Interviewer: What surface of the target does the binder cover?

Designer: The target is a DUF7674 family protein from Actinomycetes, possibly a single domain of it. The binder, a nanobody, covers a helical face bearing valines and glutamates, along with a neighbouring loop that displays a proline, a tryptophan and an arginine. Every structure and binding effect here is computed, and none is measured.

Interviewer: The target sequence is: MKNETEQFVTNLVQEFPSLRPILAESLEDNFGEMLPHLVMSDIVRWLANRSLQDRGLAGAILSWLESAYGEGSNEVQELIVVSGVEMIPDPGDPGSYLRDLLGPQLRATDPWRGTSKCEDE

The starting nanobody is: QVQLQESGGGLVQPGGSLRLSCAASGSSGIIIAMGWYRQAPGKQRELVAAITYLGKTKYADSVKGRFTISRDNAKNTVYLQMNSLKPEDTAVYYCTARYLGSEGDYWGQGTQVTVSS

Numbering runs sequentially along each chain, with no antibody scheme, and substitutions are always in the binder. Is the A50I variant predicted to bind more strongly than the start?

Designer: No, weaker. A50, in CDR2, rests against target W112. With isoleucine, the complex has no reliable predicted structure, so any explanation is an inference. A branched side chain may need more room than the tryptophan leaves.

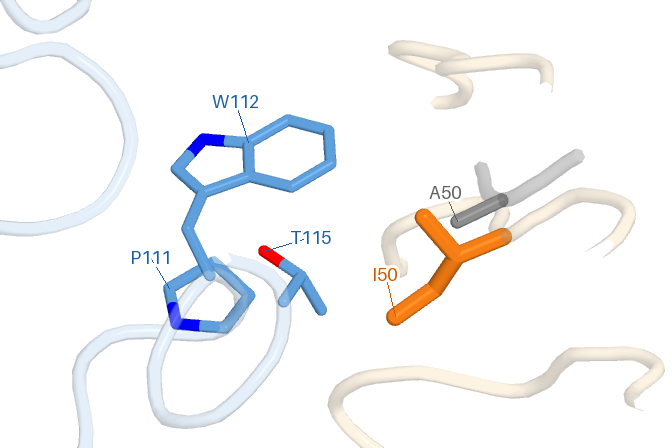
A50I near target P111 and W112, with the old side chain gray, the new one orange and target residues blue, as in all the close-ups. In every panel, a dashed line is a polar contact in that particular model; the description keeps to bonds found in a majority of the models.

Interviewer: What is the predicted consequence of R98F?

Designer: Decline. R98, in CDR3, hydrogen-bonds to the backbone of target D110 and R113, despite lying near R113's positive charge. Phenylalanine removes that repulsion but cannot donate those bonds, which may be the greater loss. The variant's placement is uncertain.

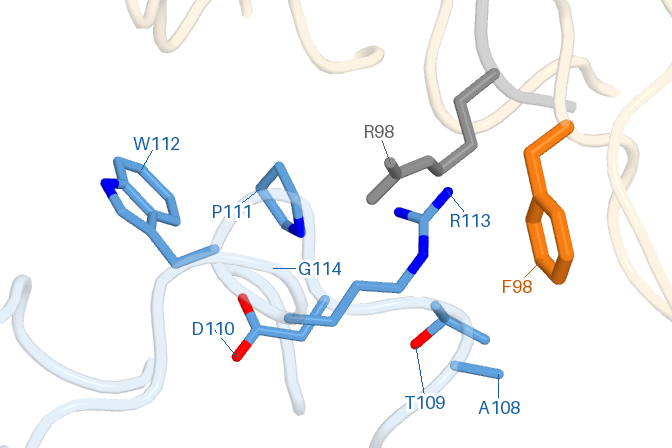
R98F beside the target stretch from A108 to G114.

Interviewer: What does I30K+T57K+K58Q do to the modelled strength of the complex?

Designer: It weakens it. I30, in CDR1, lies against target E78, while in CDR2, T57 grazes target W112 and K58 leans on it. No dependable arrangement emerges, and the three effects cannot be separated.

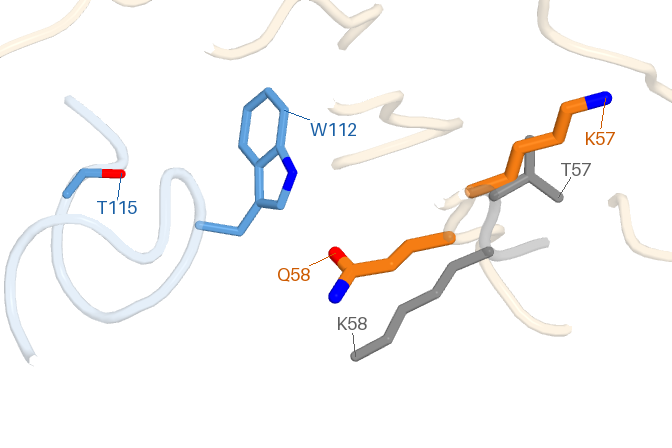
T57K and K58Q near target W112 and T115.

Interviewer: Is L54F expected to be a stronger binder than the best design so far?

Designer: No, weaker. L54, in CDR2, touches target E86 and M87, and its backbone hydrogen-bonds to E86. A rigid ring might displace that backbone, though the modelled complex is too uncertain to tell.

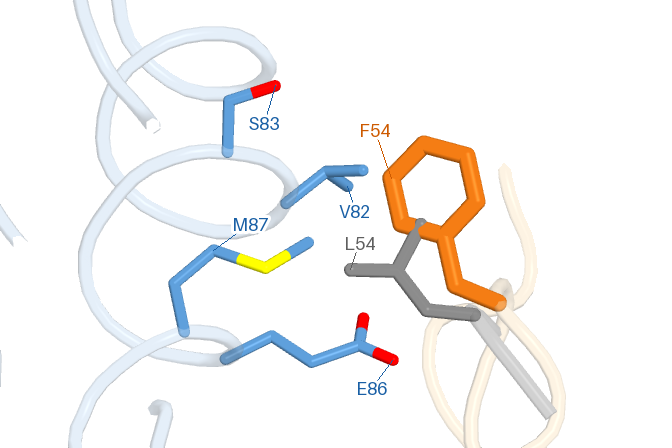
L54F near target V82, E86 and M87.

Interviewer: How would you sum up the prediction for T52V?

Designer: Decline. T52, in CDR2, hydrogen-bonds to target E86 and nestles against P111 and W112. Valine is similar in shape but lacks the hydroxyl, so it plausibly leaves the carboxylate short of a partner. No trustworthy pose is found.

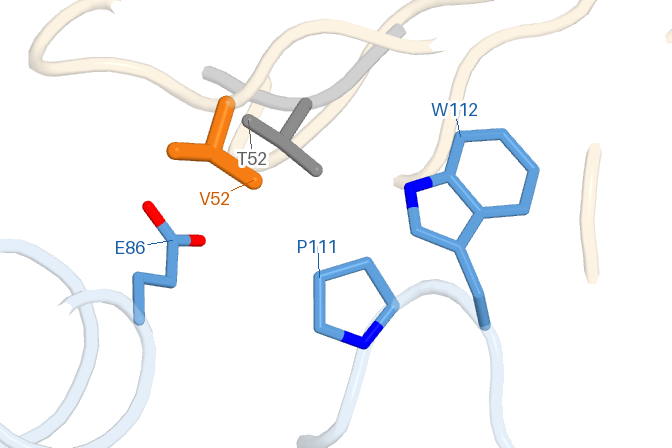
T52V among target E86, P111 and W112.

Interviewer: What is I30L+K58N+S102G predicted to do to the complex?

Designer: Weaken it. This alters I30's contact with target E78, K58's with W112, and the faint touch of CDR3's S102 on R113. The variant doesn't settle convincingly on the target, and no single substitution can be blamed.

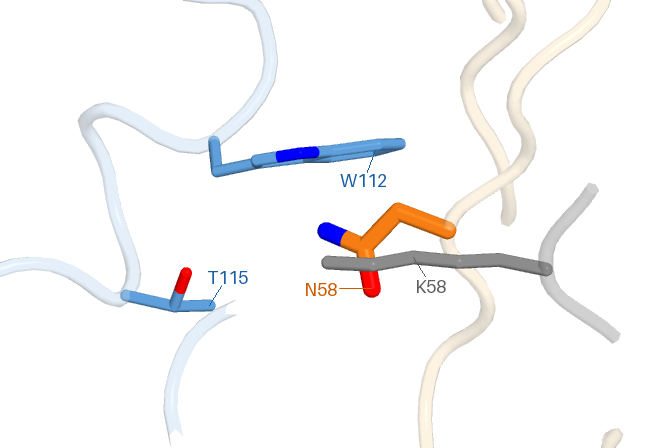
K58N near target W112 and T115.

Interviewer: Does K58L give stronger predicted binding?

Designer: No, weaker. Leucine might seem a natural replacement for lysine against target W112, since both offer a hydrocarbon surface. Yet the binding geometry becomes doubtful, and the contacts don't explain why.

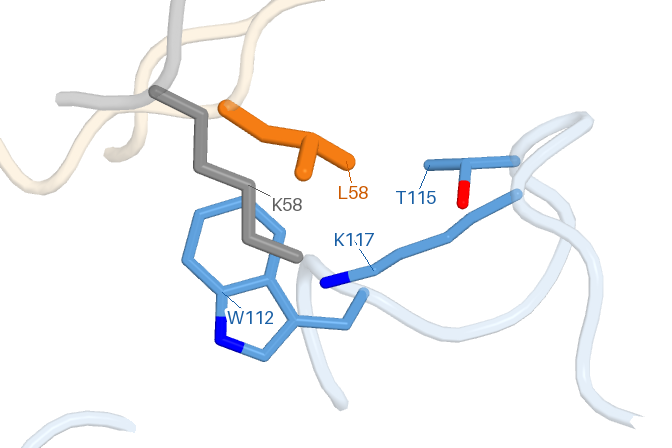
K58L near target W112, T115 and K117.

Interviewer: What is your forecast for A50L+T52V+L54Y?

Designer: Decline. The variant adds bulk beside target W112 and M87 and removes the hydroxyl that bonds to E86. There is no credible pose to inspect. T52V is unfavorable alone, but the other two may contribute.

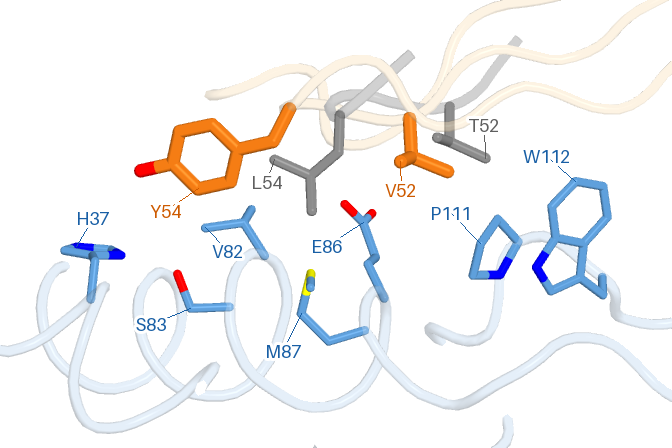
T52V and L54Y near target E86, M87, P111 and W112.

Interviewer: How does L100V affect the computed strength of the complex?

Designer: It lowers it. L100, in CDR3, reaches target Y69, Q77, V81 and T109. Valine is a carbon shorter and probably cannot span that patch, although its position is poorly defined.

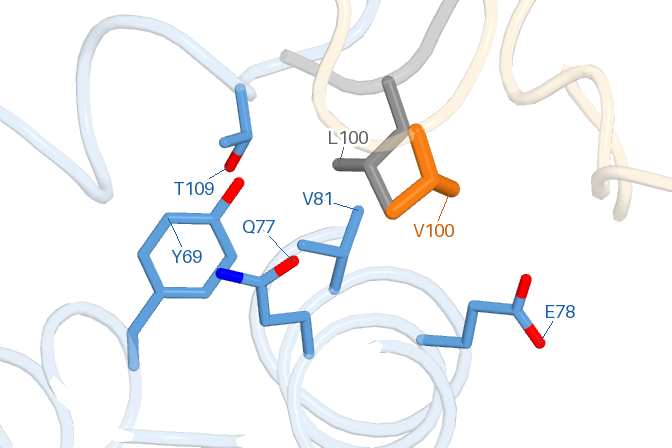
L100V among target Y69, Q77, V81 and T109.

Interviewer: Is T52L+Y53R+L54W predicted to be stronger?

Designer: No, weaker. In CDR2, it removes T52's hydroxyl from target E86, replaces the ring of Y53 on target V82 with a charged side chain, and puts a large ring by target M87. Any of these could hurt, and the resulting structure is too unreliable to say which.

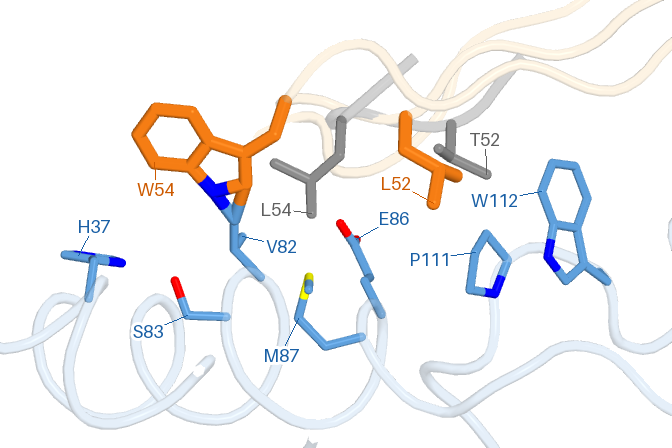
T52L and L54W near target V82, E86, M87 and P111.

Interviewer: Give me a word for the predicted effect of A33L.

Designer: Improvement, and a large one. A33, in CDR1, touches only target P111, whereas leucine reaches both P111 and W112. The binder's I32 also moves from target T109 to P111. The longer nonpolar side chain probably fills space that alanine leaves empty beside those rings. This becomes the best design so far, and the next substitution is made on it.

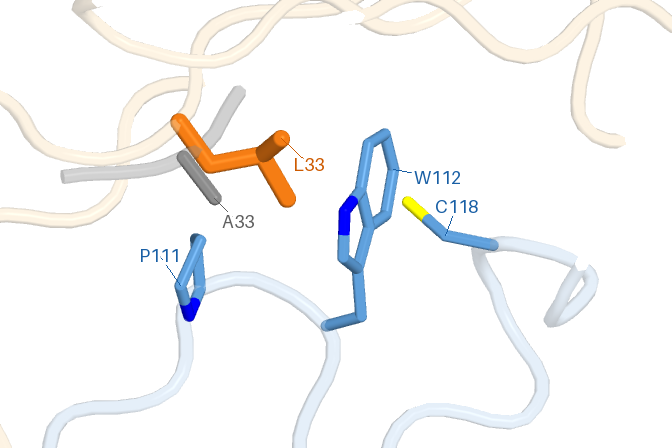
A33L beside target P111 and W112.

Interviewer: What does T52S do to that complex in the predictions?

Designer: It weakens it greatly. T52 hydrogen-bonds to target E86 and touches P111 and W112. Serine keeps the hydroxyl but loses a methyl group, and the pose is no longer dependable. That methyl may help seat CDR2 in this particular design.

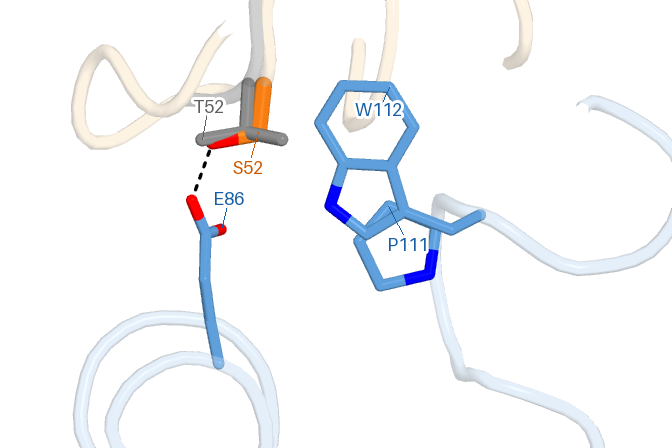
T52S near target E86, P111 and W112.

Interviewer: Is I30Q expected to bind more strongly than the best design so far?

Designer: No, weaker. Like isoleucine, glutamine lies against target E78, and it adds contact with V82 and a hydrogen bond from its backbone to E78. However, the binder's R98 now sits close to the like-charged target R113. That repulsion, or the cost of partly burying an amide, may outweigh the additions.

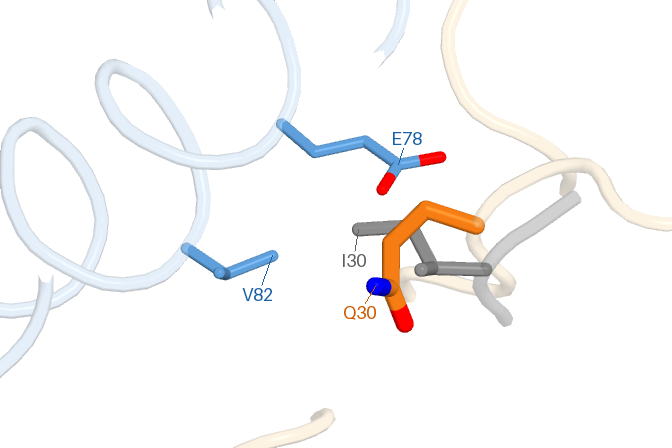
I30Q beside target E78 and V82.

Interviewer: And K58I?

Designer: Improvement, as modelled. In the A33L design, K58 touches target W112 and forms a salt bridge with D120. Isoleucine gives up that bridge and lies against P111 and W112, and the whole binder shifts. Its I32 leaves target P111 for V81 and T109, T52 gains packing on E86, and L33 and A50 lose touch with W112.

Interviewer: How does that square with K58L?

Designer: That variant lacks L33, and leucine branches differently, so being nonpolar cannot be the whole explanation. The gain may come from how the binder reseats itself. K58I is carried forward alongside A33L.

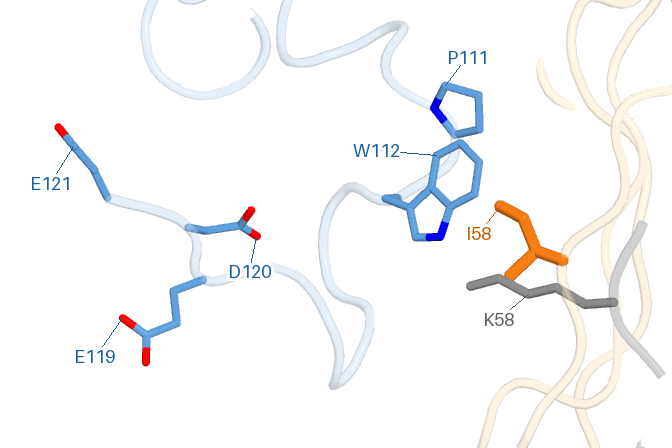
K58I near target P111, W112 and D120.

Interviewer: What is G29L+I32P+T52S computed to do to the strength of the complex?

Designer: It strengthens it. In CDR1, G29 has no steady partner, while leucine reaches target N74. Proline at 32 keeps isoleucine's contacts with target V81 and T109 and may stiffen the loop. S52 keeps the hydrogen bond to target E86 and the contact with P111. Elsewhere, the binder's L33 gains target T109 and D110, Y53 leaves V82, and R98 gains A108 while losing its bond to D110's backbone.

Interviewer: Yet T52S alone is predicted to be very costly.

Designer: Yes, in a design that still has G29, I32 and K58. Serine may be tolerated in these new surroundings, or its cost may be outweighed. None of the three can take individual credit, and all are kept.

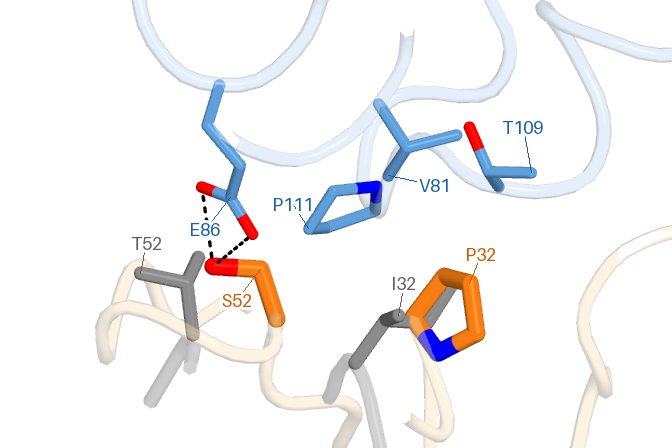
I32P and T52S near target V81, E86, T109 and P111.

Interviewer: Is I58N predicted to be stronger than the best design so far?

Designer: Yes, stronger. Asparagine keeps isoleucine's contacts with target P111 and W112, and adds hydrogen bonds to P111's backbone and to W112. The binder's A50 also gains target P111, and L100 gains N74. A short amide seems well suited here, since it can lie against the rings while pairing with their polar neighbours. The earlier variant containing N58 has different companion substitutions and lacks L33, so it doesn't test the same thing. This substitution stays.

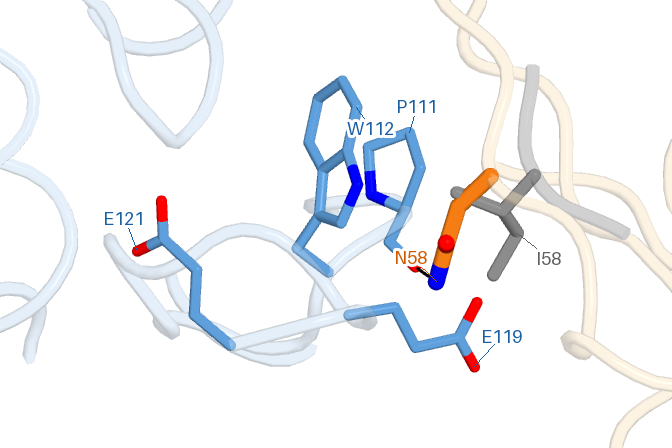
I58N beside target P111 and W112.

Interviewer: Which design is best overall?

Designer: That last one, which differs from the start by G29L+I32P+A33L+T52S+K58N. It is predicted to bind far better than the starting nanobody, with a confidently modelled interface.

Its sequence is: QVQLQESGGGLVQPGGSLRLSCAASGSSLIIPLMGWYRQAPGKQRELVAAISYLGKTNYADSVKGRFTISRDNAKNTVYLQMNSLKPEDTAVYYCTARYLGSEGDYWGQGTQVTVSS

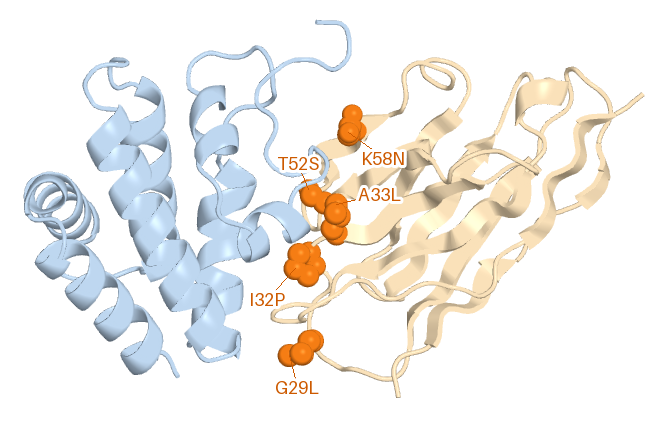
The whole final complex, with the target pale blue, the binder pale orange and side chains that differ from the start as orange spheres.

Interviewer: What does this target want from a binder?

Designer: The predictions favor close cover of the target's P111 and W112 loop. Leucine at binder position 33 gives the largest single gain, and asparagine at 58 combines packing with hydrogen bonding there. Position 50 appears to suit a small side chain.

Target E86 is the polar anchor. In the final model it takes hydrogen bonds from a hydroxyl at binder position 52 and from the backbone of Y53 and L54. Whether threonine or serine serves at 52 seems to depend on the rest of the design. The binder's K56 bonds to the target backbone at E86 and I88 and pairs with D90, while its D105 pairs with target R113, though neither position is varied.

Along the target's helical face, from Y69 to V82, the predictions favor nonpolar side chains: the binder's I30 and full-length L100, with L29 and P32 supported only as part of a combination.

They argue against isoleucine at 50, aromatic bulk at 54, losing the hydroxyl at 52, replacing R98 with phenylalanine, glutamine at 30 and shortening L100. Most of those cautions rest on uncertain structures of variants of the starting design, so they are best reconsidered whenever the binder shifts its seat.